Engineer: The target is a DUF2097 domain-containing protein from Methanobacteriales, possibly just one domain of it. Its sequence is: MHIIQWKVISLKKENRIATCEELCRYIKEEVKPGDTVRLSLGRVYIPGKVVTNNAGVLQIKIDSDMIKGLTTIDVEKLKEYLIELEHECEGGVCLIEAVDE

The starting design, a 70-residue minibinder, is: GPPRWFEVEIGGRRYWLREPLDELLRDLFPHFDKLGPTVREVSAAEARPSPSAFERVFRALEAAAAAAQQ

The predicted pose of the binder on its target:
């Protein structure tokens, strides 16, 4: 169970620093359906699995005991709130932190 | 068109959230309407934007949800 659900814990974690625009572009270009993400809007964390990504309009199935549904996040509309993405992809986990330009 | 704004009153304080932050909060908190916030749409002229408003409303909803579990 732990290995299947938490392989991110045991994998190499890569840290990047980006602008909000660069993070938004990364989400549009690198985040794929099926990927596990944790977006930080301010200090509010949204963990889940990406269902669709239409040019930065993400549909995320939220992975929480309290929240059992889908939410839609338009990263262009919310980019001034984006400060972090944790992105689980094949080969590892990327942590991308946005800073003010 | 201009963005829609929403006034959220919770914990004796008023906050102003731009769309779609209001819908996001409803997705993040089951039973949002039972946690005590009052939400109404307001004009852009009435809204007092703050970069910390979303986090502050989120934390107030967390506290309300925690209190409801006791």
């Amino acid at each position: 169970m732990h290995i299947i659900q938490w392989k991110v814990i045991s994998l190499k974690k890569e840290n990047r620093i980006a602008t909000c625009e660069e993070l938004c572009r990364y989400i549009k270009e690198e985040v794929k359906p099926g990927d596990t993400v944790r977006l930080s809007l301010g200090r509010v964390y949204i963990p889940g699995k990406v269902v669709t990504n239409n040019a930065g309009v993400l549909q995320i199935k939220i992975d929480s005991d309290m929240i059992k549904g889908l939410t839609t996040i338009d990263v262009e509309k919310l980019k001034e709130y984006l400060i972090e993405l944790e992105h689980e992809c094949e080969g590892g986990v990327c942590l991308i932190e946005a800073v003010d330009e | 068109g201009p963005p829609r704004w929403f006034e959220v009153e919770i914990g004796g304080r008023r906050y102003w959230l731009r769309e779609p932050l209001d819908e996001l909060l409803r997705d993040l908190f089951p039973h949002f309407d039972k946690l005590g916030p009052t939400v109404r749409e307001v004009s852009a002229a009435e809204a007092r934007p703050s970069p910390s408003a979303f986090e502050r409303v989120f934390r107030a909803l967390e506290a309300a949800a925690a209190a409801a579990q006791q």

How does it sit?

Analyst: The structures and binding effects are all computed, not measured, and may be mistaken. The binder's first helix lays Pro20, Leu21, Leu24 and Leu28 against a largely hydrophobic target surface that includes Ile46, Ile67, Thr71, Leu78 and Tyr81. Its second helix meets the target's Arg43 and Val44. From the binder's second strand, Arg18 forms a salt bridge with the target's Glu80.

Engineer: How would P20M/L21I/L28V/F29Q change the binder's engagement with the target?

Analyst: It weakens predicted engagement. Originally the binder's Pro20 and Leu21 cover the target's Leu78, Leu28 rests on Ile46 and Ile67, and Phe29 grazes Ile67. The variant has no reliable placement, and the blame can't be divided among the mutations.

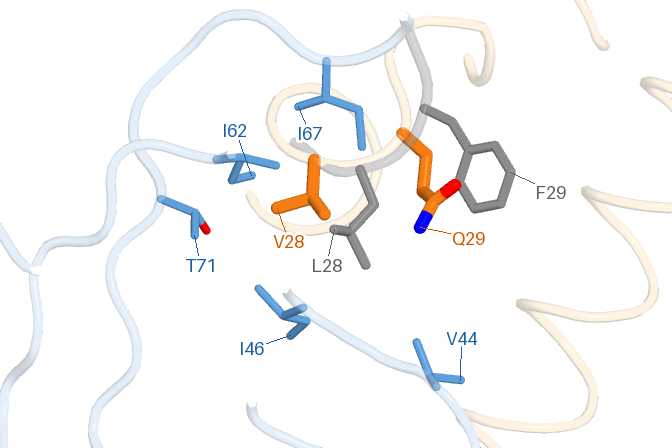
L28V/F29Q overlaid on the earlier pose near the target's Ile46, Ile67 and Thr71, with old side chains gray, new ones orange and target residues blue. Only one of the repeated predictions is pictured each time, with dashes for its possible hydrogen bonds; the discussion ignores those that don't recur across predictions.

Engineer: Does L21P favour binding or disfavour it?

Analyst: The prediction disfavours it. The binder's Leu21 lies against the target's Leu78 and Tyr81, and with proline the binding arrangement becomes uncertain. Proline has less reach and no backbone NH, so it may cost both packing and helix stability.

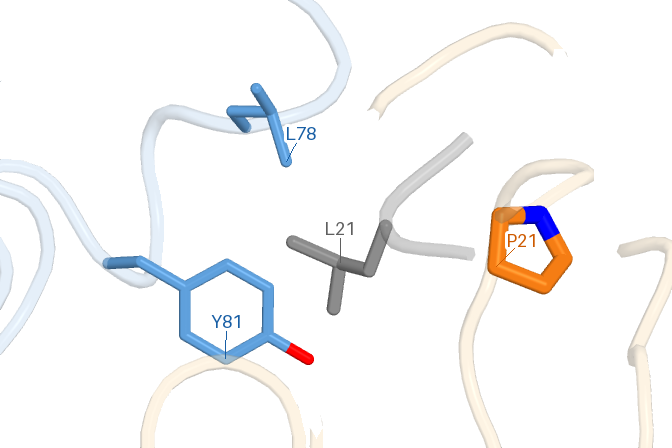
L21P beside the target's Leu78 and Tyr81.

Engineer: Should L28S be considered a gain-of-binding variant?

Analyst: No, it is predicted to lose binding, and no dependable pose emerges. Serine probably offers too little nonpolar surface to replace leucine against the target's Ile46 and Ile67.

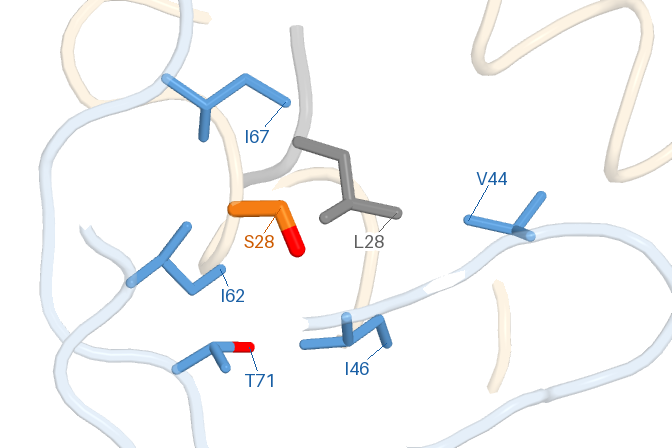
L28S near the target's Ile46, Ile67 and Thr71.

Engineer: So if I introduce F58I, does binding go down?

Analyst: Yes, predicted binding drops. Phe58, in the binder's second helix, covers the target's Val44, while the isoleucine variant finds no convincing fit. Isoleucine is hydrophobic too, so the ring's size or shape may matter.

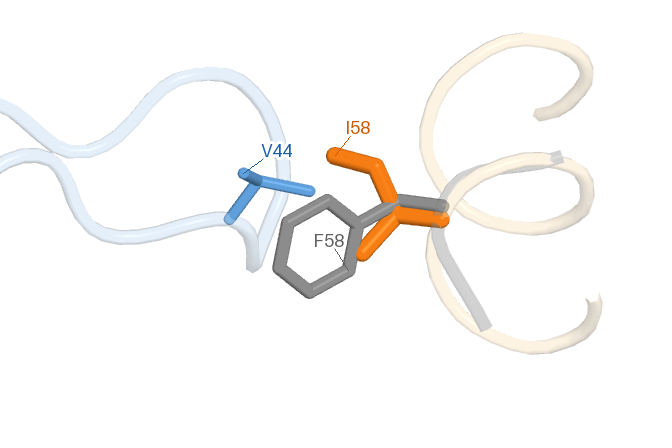
F58I superimposed on the earlier pose beside the target's Val44.

Engineer: How would F58P change engagement?

Analyst: Modelled engagement weakens, and the binder's placement is again unclear. Proline removes the ring from the target's Val44 and may also kink the helix.

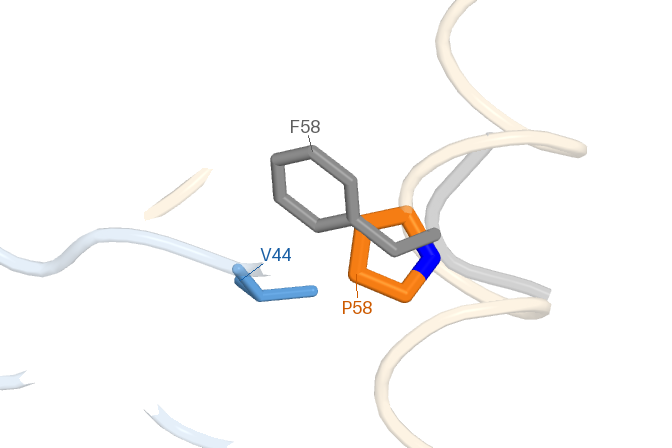
F58P overlaid on the earlier pose at the target's Val44.

Engineer: Does R18A/F54Q/E55R/R59M favour binding or disfavour it?

Analyst: It is expected to disfavour it, leaving no trustworthy pose. The binder gives up Arg18's salt bridge, Phe54's ring on the target's Val44, and Arg59's hydrogen bond to the backbone of the target's Arg43. Replacing Glu55 also puts a positive charge beside that arginine. Any of these could contribute.

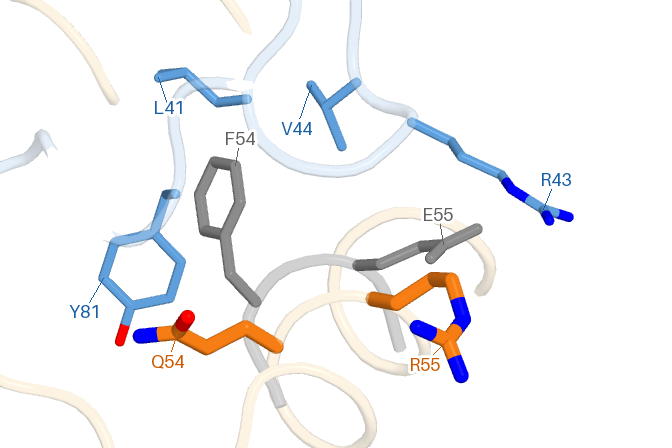
F54Q/E55R placed on the earlier pose near the target's Leu41, Arg43 and Val44.

Engineer: Should P20A be considered a gain-of-binding variant?

Analyst: Yes, it gains predicted binding and becomes the best design so far. In the binder's first helix, proline touches the target's Leu78, whereas alanine touches Lys77 as well. The binder's Arg18 now leans on Tyr81, and its Asp27 trades a hydrogen bond with Thr71 for one with the Thr72 backbone. A small, helix-friendly residue may let this helix settle better.

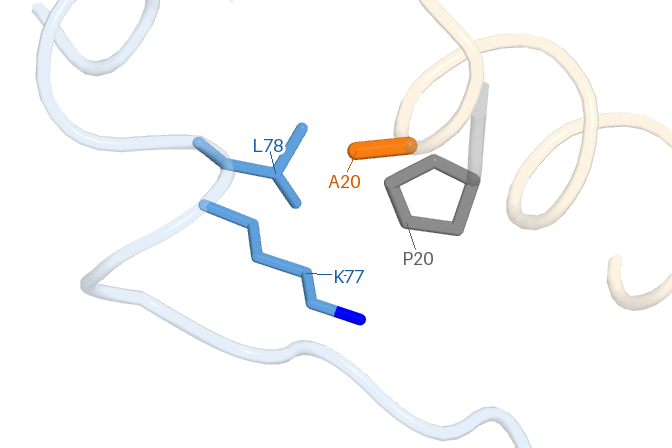
P20A against the target's Lys77 and Leu78.

Engineer: If I add R18K/L21N/F54D/F58L to that, does binding go down?

Analyst: Yes, it drops sharply in the prediction, with no credible complex. Lysine keeps the charge facing the target's Glu80, but polar residues replace the binder's Leu21 on Leu78 and Tyr81 and its Phe54 on Leu41 and Val44. Its Phe58 ring leaves Val44 and Ile67 too. Lost hydrophobic cover is a plausible cause, though no mutation is isolated.

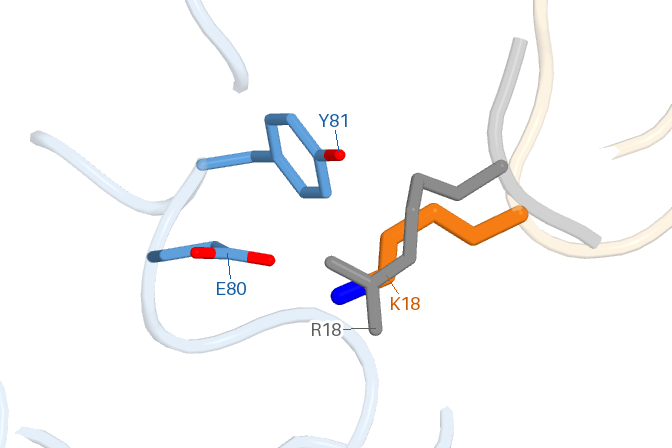
R18K overlaid on the earlier pose near the target's Glu80 and Tyr81.

Engineer: How would P30K change engagement?

Analyst: It leaves predicted engagement about the same, so it isn't kept. The binder's loop residue Pro30 has no consistent contact, while lysine rests against the target's Lys68. The binder's Ala65 also reaches Met66, and its Gln69 hydrogen-bonds to the Asp65 backbone. Extra contacts evidently need not bring an advantage.

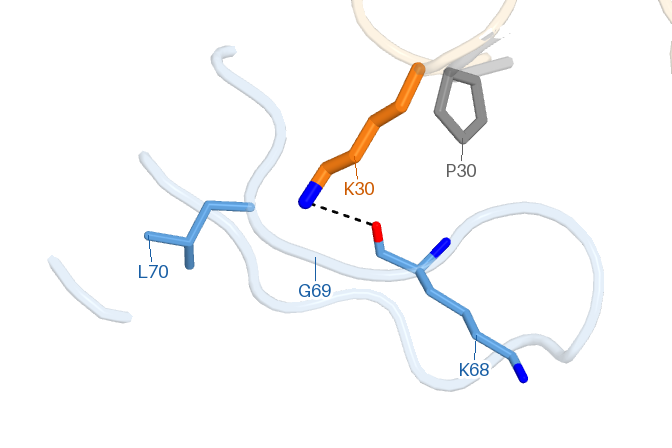
P30K near the target's Lys68, Gly69 and Leu70.

Engineer: Does G11D/D27S/L28T/P37F favour binding or disfavour it?

Analyst: It strongly favours predicted binding, and all four mutations carry forward in the best design so far. The binder's Asp27 already hydrogen-bonds to the target's Thr72 backbone; Ser27 bonds to the backbone of both Leu70 and Thr72. Like Leu28, the binder's Thr28 packs against Ile67, but it also hydrogen-bonds to Thr71 and pairs backbone to backbone with Gly69. Binder positions 11 and 37 make no steady contact before or after. The gain comes despite the binder's Phe58 leaving Ile67 and its Arg59 releasing the Arg43 backbone.

Engineer: Why might threonine suit position 28 when serine doesn't?

Analyst: Threonine offers a methyl group for packing as well as a hydroxyl. Short side chains may also let the helix approach the target's backbone. But the surrounding sequence differs between those trials, and no single mutation can take the credit.

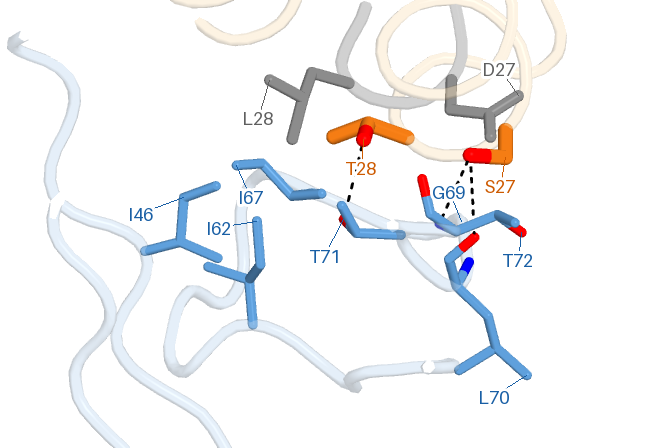
D27S/L28T beside the target's Ile67, Gly69, Leu70, Thr71 and Thr72.

Engineer: Should R18P be considered a gain-of-binding variant?

Analyst: No, the predicted loss is large. The binder's salt bridge to the target's Glu80 disappears, and it adopts another pose, with Pro18 against Val44. The bridge may help fix the orientation, although proline could also distort the strand.

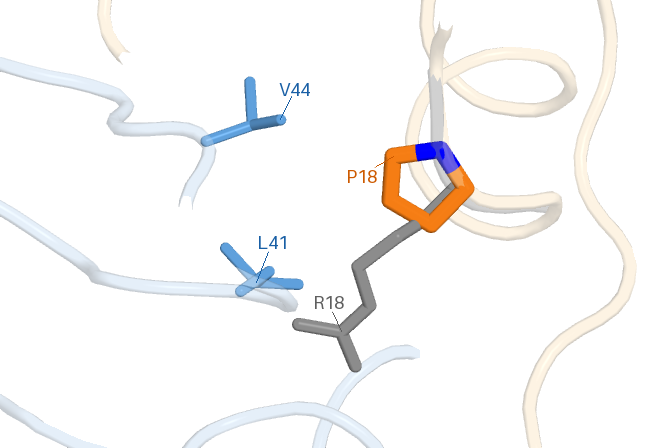
R18P near the target's Leu41 and Val44, with the old binder laid onto the new pose.

Engineer: So if I introduce E55I, does binding go down?

Analyst: Yes, computed binding drops. Either residue in the binder's second helix touches the target's Arg43 and Val44, but the binder's Gln69 stops packing against Met66. Isoleucine also lacks a negative charge to complement Arg43, which may explain the loss.

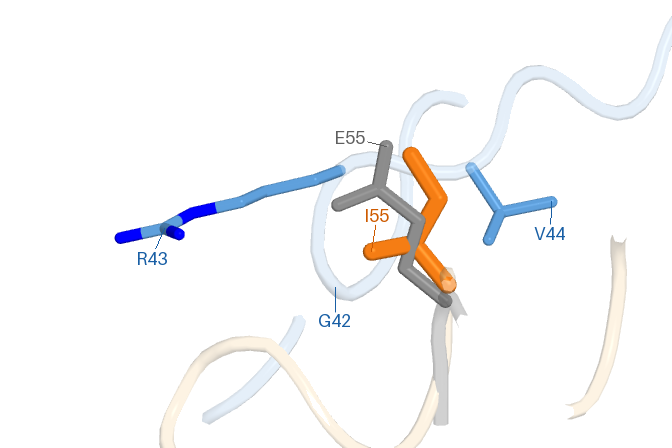
E55I beside the target's Gly42, Arg43 and Val44.

Engineer: How would F29Q alone change engagement?

Analyst: It greatly weakens predicted engagement, and no clear pose survives. In the best design so far, the loop residue Phe29 sits against the target's Ile67. Polar glutamine is probably a poor partner for that hydrocarbon side chain.

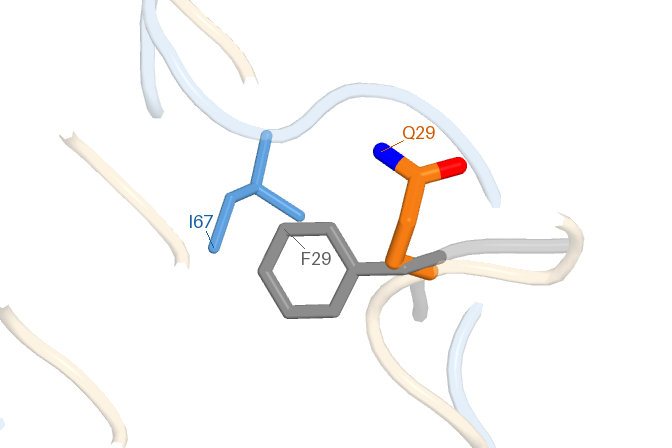
F29Q next to the target's Ile67.

Engineer: Does E23V favour binding or disfavour it?

Analyst: The prediction favours it, making this the best design so far. Glu23, in the binder's first helix, has no lasting contact, whereas valine packs against the target's Thr72. It likely extends the helix's nonpolar face to meet that threonine.

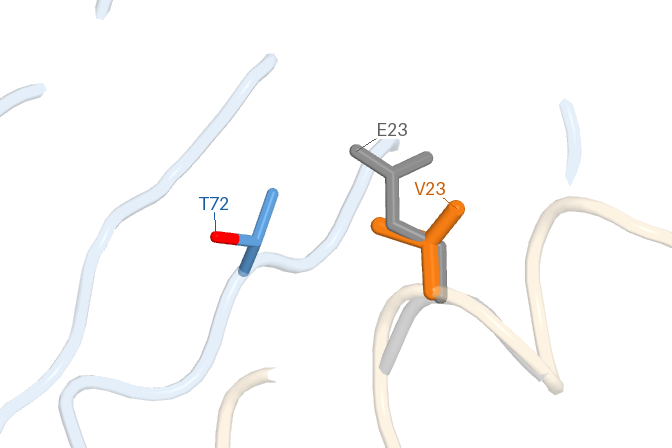
E23V against the target's Thr72.

Engineer: Should P30D/S52E/F54L/Q69Y be considered a gain-of-binding variant?

Analyst: No, it is expected to lose a great deal of binding, and its placement is unresolved. Beforehand, the binder's Pro30 touches the target's Gly69, Phe54 covers Leu41 and Val44, and Gln69 packs and hydrogen-bonds with Met66. Its Ser52 has no regular partner. The trial can't show which change matters most.

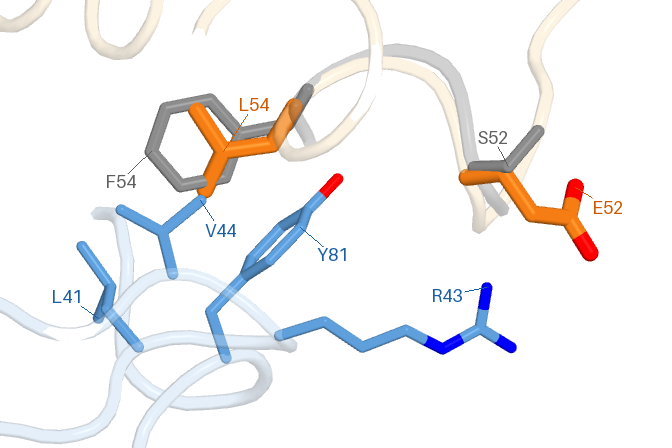
S52E/F54L superimposed on the earlier pose near the target's Leu41, Arg43 and Val44.

Engineer: If I introduce F58L by itself, does binding go down?

Analyst: Yes, predicted binding falls steeply, with no reliable pose. Leucine suits helices, yet it fails to replace the ring on the target's Val44, as do isoleucine and proline. That suggests a need for aromatic bulk, whether for the contact or for the binder's own fold.

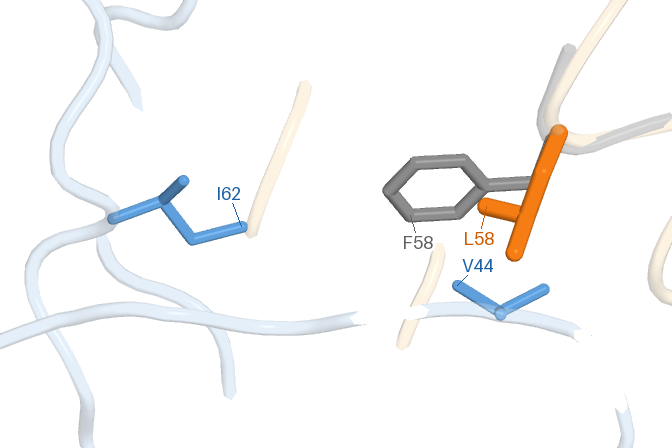
F58L overlaid on the earlier pose near the target's Val44 and Ile62.

Engineer: How would L24A change engagement?

Analyst: Modelled engagement weakens greatly, and the binder has no well-defined seat. Its Leu24 reaches from the first helix to the target's Thr71 and Ile73. Alanine probably leaves a gap in the middle of the interface.

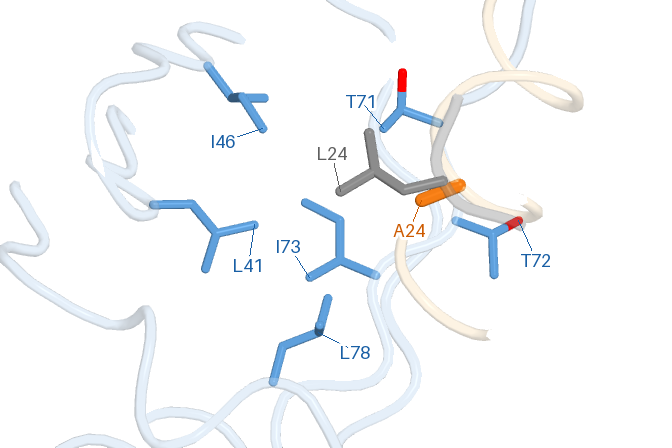
L24A placed on the earlier pose near the target's Ile46, Thr71, Ile73 and Leu78.

Engineer: Does R18H favour binding or disfavour it?

Analyst: It is predicted to disfavour it strongly. The salt bridge to the target's Glu80 goes and the pose changes, with histidine only brushing Gly42 and Tyr81. Shorter and mostly uncharged, histidine probably can't anchor the strand as arginine does.

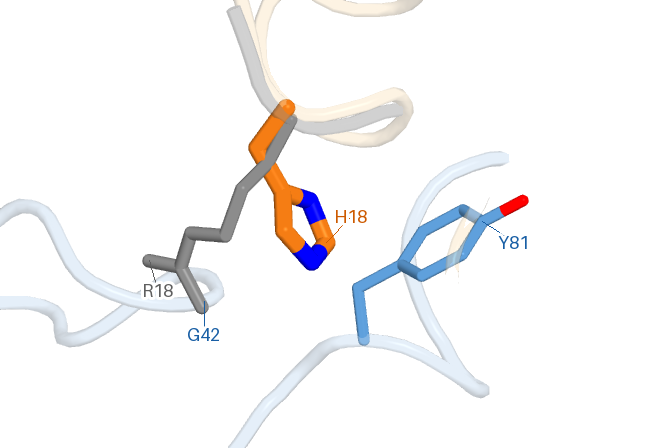
R18H near the target's Gly42 and Tyr81, with the old binder laid onto the new pose.

Engineer: Which design is best overall?

Analyst: The one carrying G11D/P20A/E23V/D27S/L28T/P37F. Its interface is confidently modelled, and it is predicted to bind far better than the start. Its sequence is: GPPRWFEVEIDGRRYWLREALDVLLRSTFPHFDKLGFTVREVSAAEARPSPSAFERVFRALEAAAAAAQQ

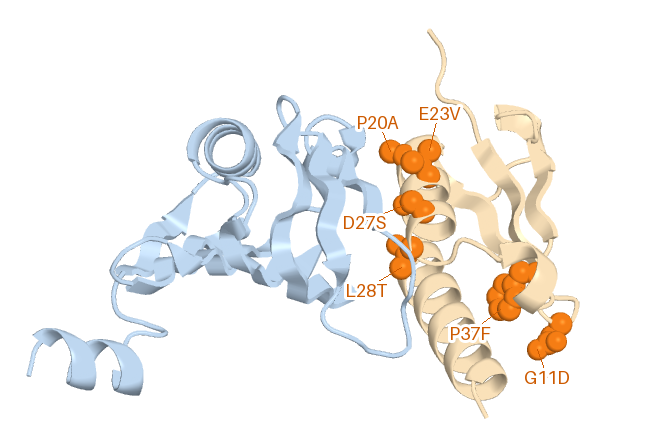
The whole final complex, with the target pale blue, the binder pale orange and side chains that differ from the start as orange spheres.

Engineer: What does this target want from a binder?

Analyst: The predictions favour a nonpolar face on the binder's first helix: small Ala20 by the target's Lys77 and Leu78, Leu21 on Leu78 and Tyr81, Val23 on Thr72, and Leu24 on Thr71 and Ile73. They also favour the binder's Ser27 and Thr28 hydrogen-bonding along the target's Gly69 to Thr72 stretch, though those two appear only as part of a group.

Aromatic rings are preferred at binder position 29, against the target's Ile67, and at 58, against Val44. The binder's Phe54 on Leu41 and Val44 looks worth keeping, but is never changed alone. Opposite charges pair the binder's Arg18 with the target's Glu80, and its Glu55 with Arg43.

The predictions argue against removing those charges, shrinking the binder's Leu24, putting serine at 28 or glutamine at 29, replacing Phe58 with an aliphatic residue, or placing proline at 18, 21 or 58.